The target was a bacterial protein, the Tlp homolog.

Target sequence: MKHNPDDRRDNAERIQKNIGATLRKMEAADELMAKTHDEKKERELREKNERREEALRGMRREIKEEAEYSRRQGKDPSGRE

Starting nanobody (VHH), numbered sequentially along the chain: QVQLVESGGGPVEAGGSLRLSCAASGRTSGIKSMAWFRQAPGKEREFLSVLILRVDIASIADSVKGRFTMSRDPAKITVYLQMNGLKPEDTAVYYCAASNSYSIGPNPPPSSFDDWGQGTQVTVSS

Predicted complex (target, then binder):
Amino acid sequence: MKHNPDDRRDNAERIQKNIGATLRKMEAADELMAKTHDEKKERELREKNERREEALRGMRREIKEEAEYSRRQGKDPSGRE
Amino acid sequence: QVQLVESGGGPVEAGGSLRLSCAASGRTSGIKSMAWFRQAPGKEREFLSVLILRVDIASIADSVKGRFTMSRDPAKITVYLQMNGLKPEDTAVYYCAASNSYSIGPNPPPSSFDDWGQGTQVTVSS
């Protein structure tokens, strides 16, 4: 629940894990869209991926903030930009 | 059906900088990610960076983090690798690669990429 100062590295790792999971869900949805014959289903999948895009942009902002905080503290930033 | 053309390589002194470009042409609508690799003589291709085009999220290898930065042109399928603080051990052929997948991980093997450029030589003198 409460995070101490050492949780900044763990927080960056958590964000990176969530980025990866979201990308995998986008990939799965793209594959289903390519196979479906149902226009309503295709639209629903596309809308989900649009929301995932927005979530990814939020996570990108968070990972940049974590990297900036770590630089000020002398820690390595995450491997993400 | 996709052509990738790297440019911007050449000789550079240690400590110097280069900016590599990779332009994609042909049937580019299926490209979801683009990456930079390098290969030094006698070594396997080494992953450097990957960019997810749709959301502009990059991942960069720990070995070059802080020195290399990957980015893209917002208007076309062109990616860049900005290389600063170059060292003789950065001497290699640098390759651009493209994939039709988002889910390629933070350190993908070359087999994750469908299309490859011919490479551009970077030579860093001491």

All structures and binding changes here are a model's predictions, not experimental observations.

The first mutant made two changes in the binder's CDR2, isoleucine 52 to valine and arginine 54 to lysine, and it outperformed the starting design in silico. Val52 still rested against the target's Leu23. Lys54 kept the salt bridge that arginine had made to Glu53, gave up contact with Met26, and added a backbone hydrogen bond to Arg57. The binder's Ile57 also reached the target's Ile19. Slimmer side chains may have let the loop settle more closely, though neither change could be credited alone. This became the incumbent.

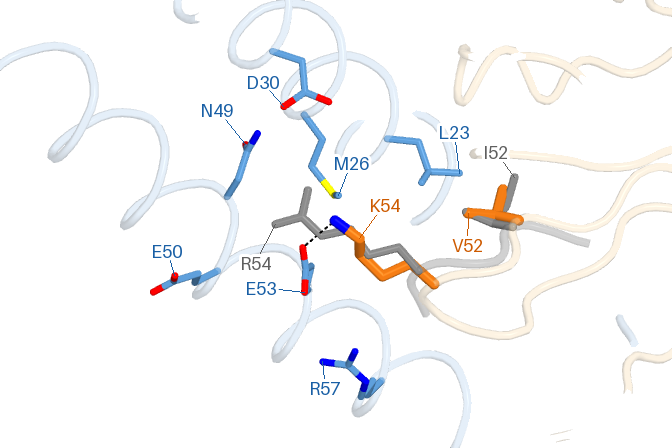
Arginine 54 to lysine and isoleucine 52 to valine, with old side chains in gray, new ones in orange, and target residues including Leu23, Met26, Glu53 and Arg57 in blue. In every panel, a dashed line is a polar contact in that particular model; the text counts only contacts that most of the models share.

Changing alanine 58 to tyrosine in CDR2 was disfavored by the calculation. Neither residue held a steady contact with the target, so the ring added bulk for no visible return. The contacts did not explain the drop, and Ala58 stayed.

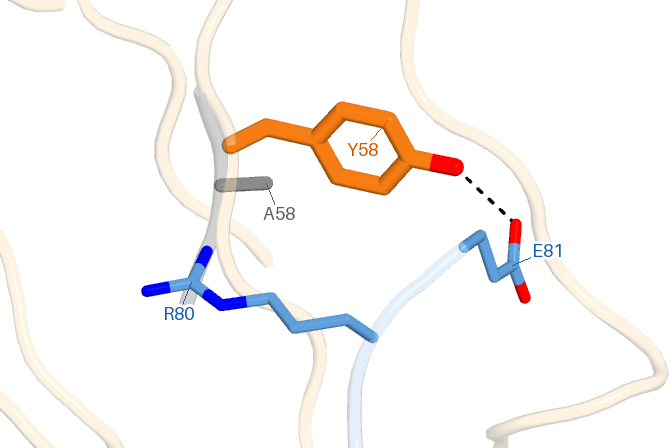
Alanine 58 to tyrosine, with the target's Arg80 and Glu81.

A mutant combining alanine 58 to proline with tyrosine 102 to histidine in CDR3 underperformed badly in silico. The model could no longer place the binder reliably. Tyr102 had lain across the target's Leu23, Met26 and Glu27, with a backbone hydrogen bond to Glu27. Histidine is smaller and more polar and might have covered that patch poorly, while proline could have distorted the backbone of CDR2. Either could have been responsible.

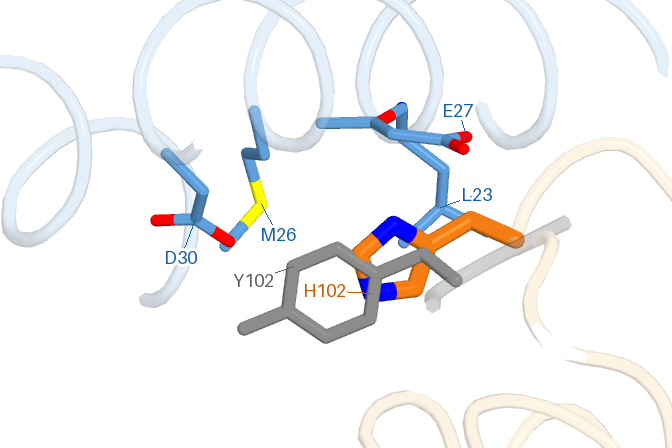
Tyrosine 102 to histidine, with the target's Leu23, Met26, Glu27 and Asp30.

Serine 103 to leucine, also in CDR3, was favored by the calculation. The serine had only grazed the target's Glu27, and the leucine made no lasting contact at all. Any benefit was presumably indirect, perhaps through the shape of the loop, since the contacts offered no explanation. Leu103 joined the incumbent.

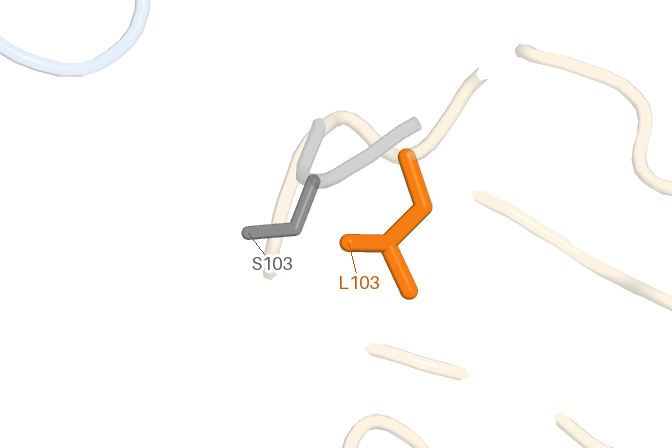
Serine 103 to leucine, with no target residue near enough to be drawn.

Next came valine 52 to tryptophan together with aspartate 56 to tryptophan, a CDR2 pair that the calculation strongly disfavored. No dependable binding arrangement emerged. Val52 had sat against the target's Leu23, while Asp56 had engaged Arg60 through packing, a salt bridge and a backbone hydrogen bond. The mutant removed that charge pairing and put the largest side chain at both positions, so crowding and the lost charge were both plausible causes.

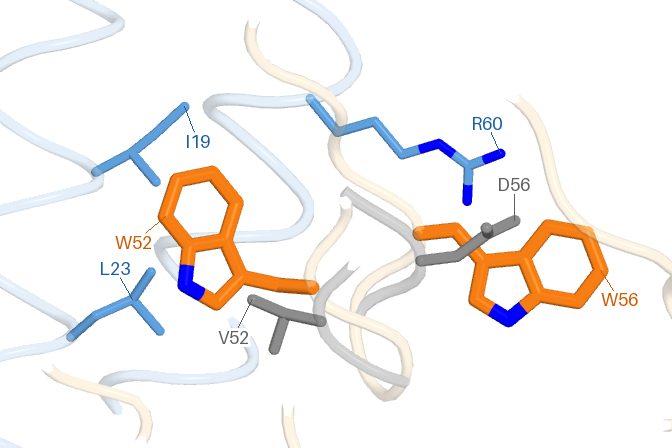
Aspartate 56 and valine 52 each changed to tryptophan, with the target's Ile19, Leu23 and Arg60.

With isoleucine 57 to asparagine in CDR2 and tyrosine 102 to alanine in CDR3, the binder fell far short of the incumbent in silico. Its position on the target became uncertain. Ile57 had packed against the target's Ile19, Leu56 and Arg60, a largely greasy surface ill suited to a polar amide. Alanine, meanwhile, could hardly replace a ring spanning Leu23, Met26 and Glu27. The two losses could not be separated.

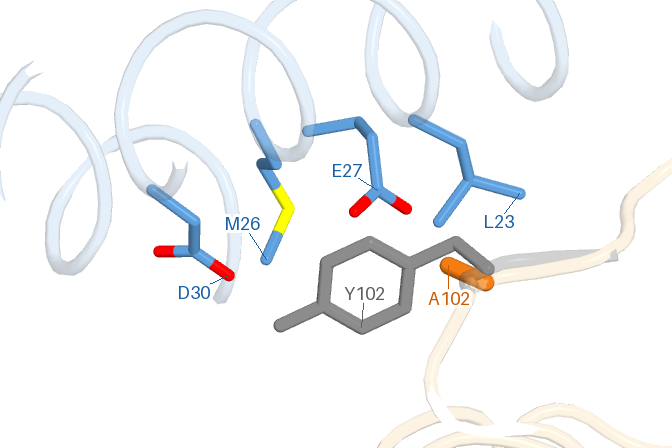
Tyrosine 102 to alanine, overlaid on the earlier design's pose, with the target's Leu23, Met26, Glu27 and Asp30.

Tyrosine 102 to phenylalanine, on its own, was heavily disfavored by the calculation. Removing just the hydroxyl left the model without a convincing complex. Phenylalanine should have been capable of similar packing on the target's Leu23, Met26 and Glu27, and a backbone hydrogen bond need not depend on the side chain, so the old contacts did not fully account for this. One inference was that the ring needed its polar tip beside the acidic Glu27 and Asp30.

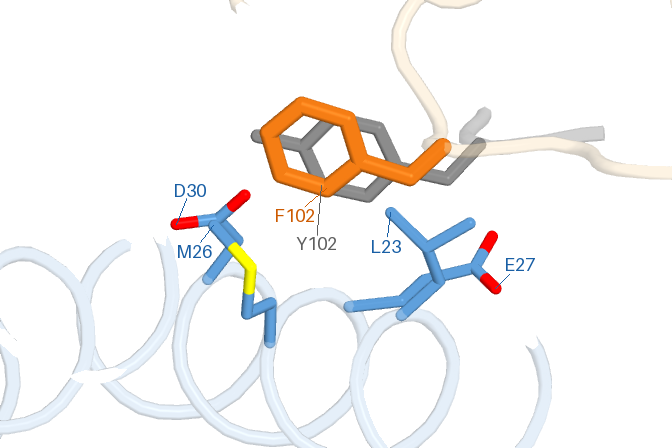
Tyrosine 102 to phenylalanine, with the target's Leu23, Met26, Glu27 and Asp30.

The following mutant paired isoleucine 57 to valine in CDR2 with isoleucine 104 to tyrosine in CDR3, and it outperformed the incumbent in silico. Val57 retained contact with the target's Arg60 but let go of Ile19 and Leu56. Ile104 had touched only Leu23, whereas Tyr104 extended along the helix over Gln16, Ile19 and Leu23. The binder's Tyr102 also gained a hydrogen bond to Asp30. In effect, CDR3 took over Ile19 from CDR2. The broader coverage may have helped, but the changes came together, and both were carried forward.

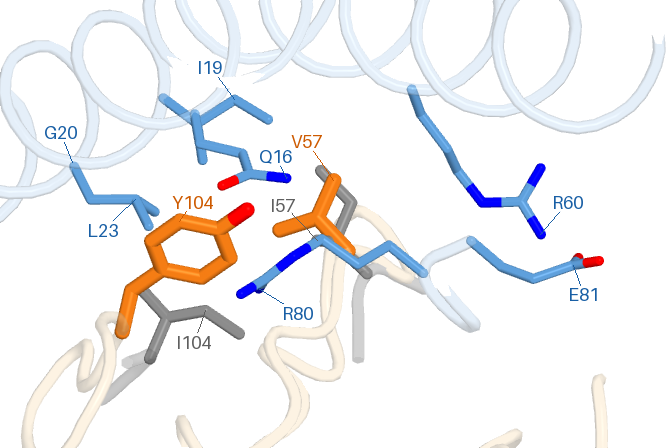
Isoleucine 57 to valine and isoleucine 104 to tyrosine, with target residues including Gln16, Ile19, Leu23 and Arg60.

When tyrosine 104 was changed to leucine, the result underperformed by a wide margin in silico. Leucine reached only the target's Leu23, leaving Gln16 and Ile19 uncovered, and the hydrogen bond from the binder's Tyr102 to Asp30 disappeared. This single change suggested that hydrophobicity was not enough here. The length and flat face of tyrosine appeared to matter, possibly also for holding the rest of CDR3 in place.

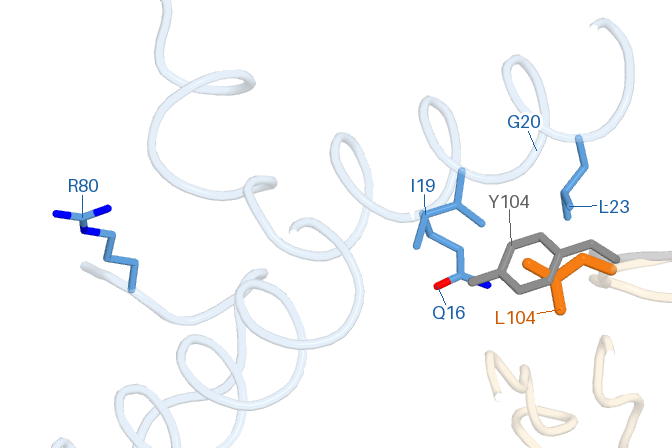
Tyrosine 104 to leucine, with the target's Gln16, Ile19, Gly20, Leu23 and Arg80.

The calculation also weighed valine 55 to isoleucine in CDR2 plus tyrosine 104 to arginine, and disfavored the pair sharply. Ile55 kept the target's Leu56 and gained a backbone hydrogen bond to Arg60, but lost Glu53. Arg104 was long enough to pack on Ile19 and Leu23 and hydrogen bond to Gln16. However, the binder's Lys54 lost its backbone bond to Arg57, and Tyr102 lost its bond to Asp30. A flexible, charged chain may have been a poor substitute for the ring, although the extra bulk at 55 could also have disturbed the fit.

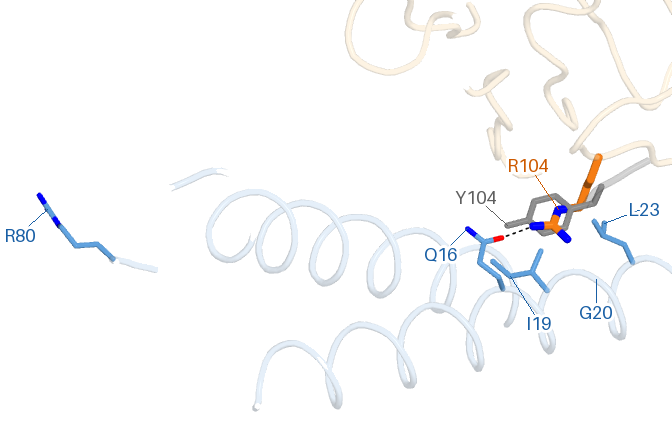
Tyrosine 104 to arginine, with the target's Gln16, Ile19, Gly20, Leu23 and Arg80.

Valine 52 to asparagine, combined with tyrosine 102 to phenylalanine, underperformed severely in silico. Once more, no trustworthy pose was found. Asparagine put a polar group where valine had met the target's Leu23, and phenylalanine lacked the hydroxyl for the hydrogen bond to Asp30. Because Phe102 alone had already been so damaging, this mutant said little about Asn52.

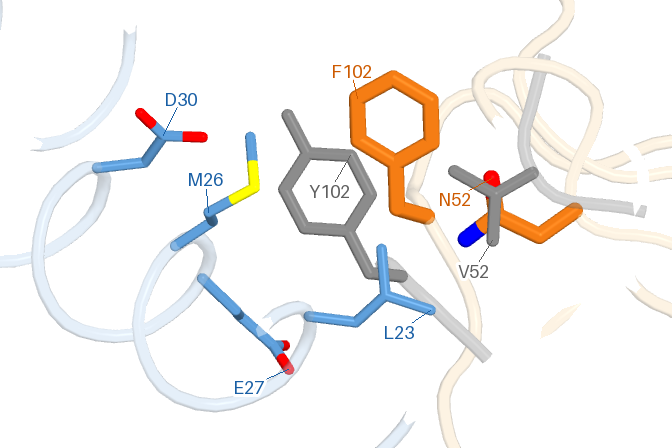
Tyrosine 102 to phenylalanine and valine 52 to asparagine, with the target's Leu23, Met26, Glu27 and Asp30.

Another mutant took lysine 54 to leucine and, in CDR3, asparagine 100 to isoleucine. It was strongly disfavored by the calculation, and the binder shifted on the target. Leu54 could not form the salt bridge to Glu53 and instead lay against Leu56 and Arg57, with a backbone hydrogen bond to Arg60. Ile100 lost the faint contact that asparagine had made with Glu27.

In the shifted pose, the binder's Lys32 in CDR1 abandoned its salt bridges to Glu27 and Asp30 and paired with Glu53. The binder's Val55 traded Glu53 for Ile19, and Val57 reached Leu23. A reasonable reading was that the two lysines had fixed the binder's alignment, though Ile100 may have contributed to the shift.

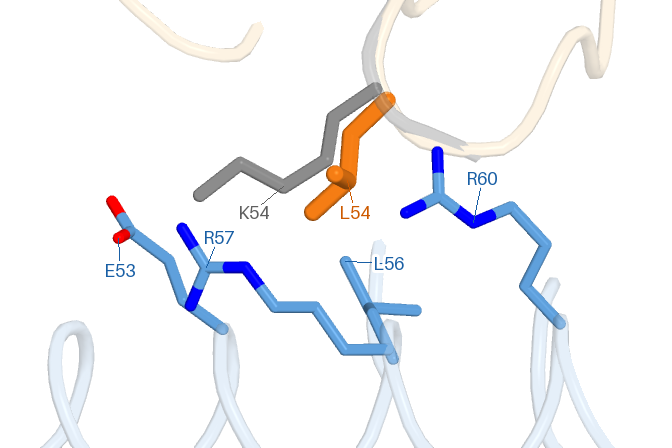
Lysine 54 to leucine, with the old binder overlaid on the new pose beside the target's Glu53, Leu56, Arg57 and Arg60.

Alanine 58 to valine with asparagine 100 to threonine came out about level with the incumbent in silico. Position 58 still had no steady partner, and Thr100 brushed the target's Glu27 much as asparagine had. The binder's Val57 picked up Ile19 without any clear benefit. These modest changes at the periphery seemed tolerated, but neither was kept.

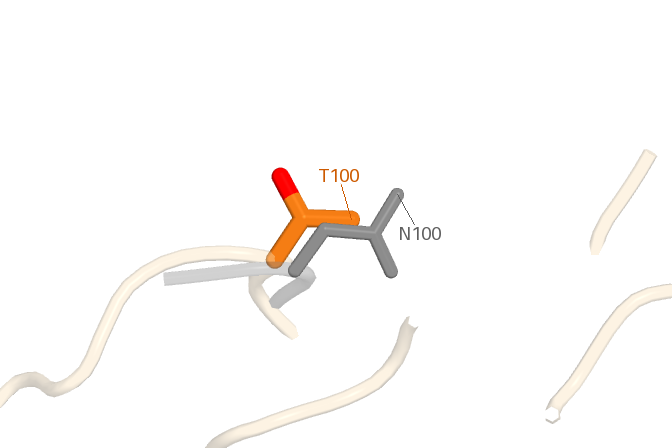
Asparagine 100 to threonine, with no target residue within drawing range.

Tested alone, valine 52 to tryptophan underperformed drastically in silico. The contact with the target's Leu23 gave way to a complex the model could not settle on. Since isoleucine and valine had both been accommodated, the likely problem was too little room for an indole ring. This change could also account for the earlier double tryptophan result, leaving the effect of replacing Asp56 unresolved.

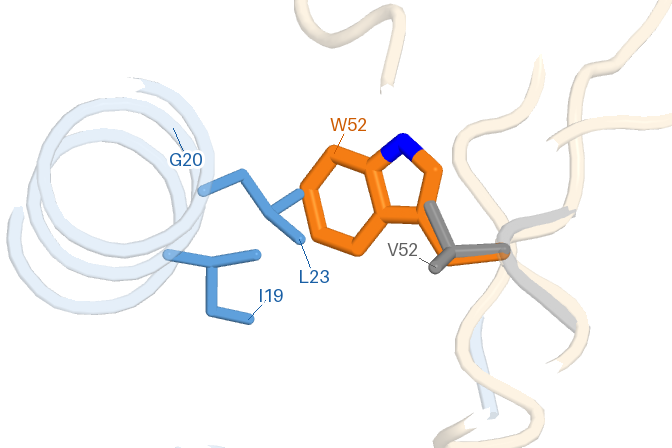
Valine 52 to tryptophan, overlaid on the earlier design's pose, with the target's Ile19, Gly20 and Leu23.

Serine 59 to threonine in CDR2 was then combined with tyrosine 104 to glycine, and the calculation disfavored this mutant by a large margin. Ser59 had made no steady contact, and Thr59 only skimmed the target's Gln16. Gly104 lost Gln16 and Ile19 and scarcely reached Leu23, though the binder's Val57 gained Ile19. Loss of the ring was the likelier cause, given the leucine result at 104, but Thr59 was not tested separately.

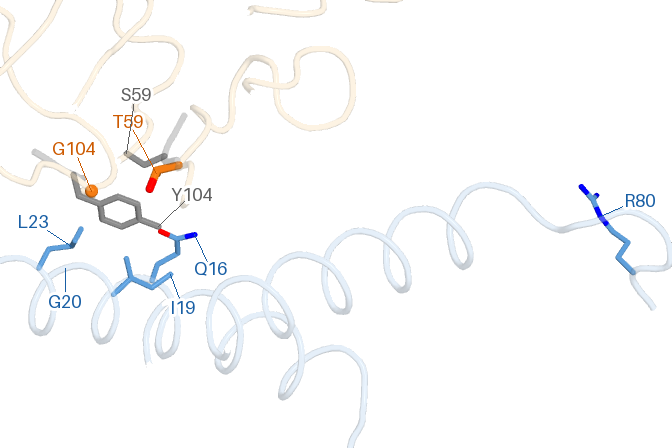
Tyrosine 104 to glycine and serine 59 to threonine, with target residues including Gln16, Ile19 and Leu23.

Aspartate 114 to glycine, in CDR3, was neither favored nor disfavored by the calculation. Neither residue engaged the target steadily, which fitted the lack of effect, and the aspartate was retained.

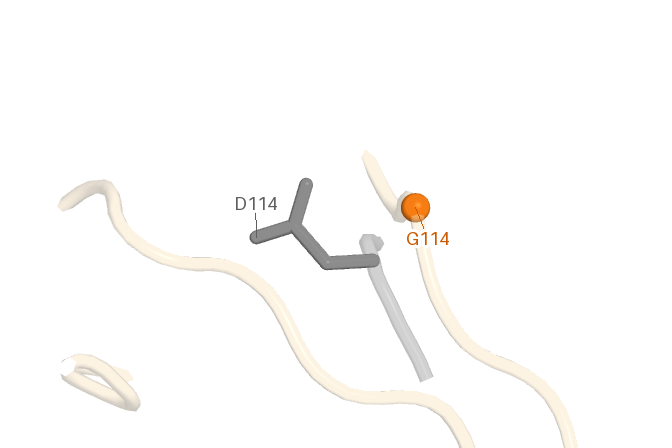
Aspartate 114 to glycine, with no target residue close enough to appear.

The best design overall therefore carried Val52, Lys54, Val57, Leu103 and Tyr104. It far outperformed the starting nanobody in silico, with a confidently predicted interface.

Final sequence: QVQLVESGGGPVEAGGSLRLSCAASGRTSGIKSMAWFRQAPGKEREFLSVLVLKVDVASIADSVKGRFTMSRDPAKITVYLQMNGLKPEDTAVYYCAASNSYLYGPNPPPSSFDDWGQGTQVTVSS

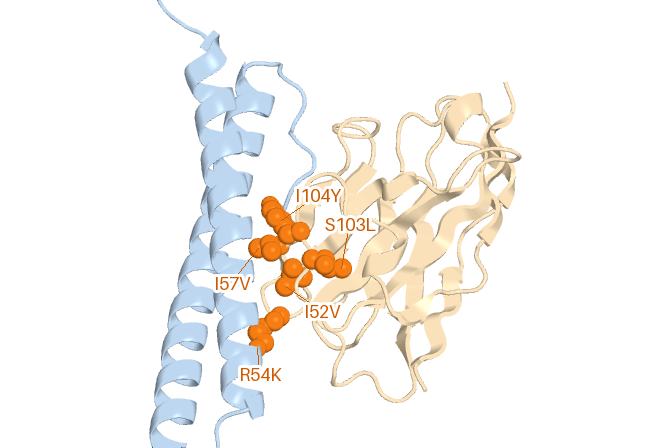
The whole final complex, with the target in pale blue, the binder in pale orange, and side chains that differ from the start as orange spheres.

For this target's helical face, the predictions favored hydrophobic packing around Leu23, flanked by complementary charges. Two binder tyrosines supplied much of that packing: Tyr102 covered Leu23, Met26 and Glu27 and hydrogen bonded to Asp30, while Tyr104 covered Gln16, Ile19 and Leu23. Compact aliphatic residues suited positions 52, 55 and 57, facing the target's Leu23, Glu53 and Leu56, and Arg60, respectively. The preferred design also paired Lys32 with Glu27 and Asp30, Lys54 with Glu53, and Asp56 with Arg60, although none of those charges was removed in isolation. Leucine was favored over serine at 103 despite making no steady contact.

The clearest things to avoid, according to the predictions, were losing the hydroxyl at 102, replacing the ring at 104, and putting a bulky aromatic at 52 or, less severely, at 58. Removing the positive charge at 54 also looked risky, while the changes tried at 100 and 114 offered no predicted gain.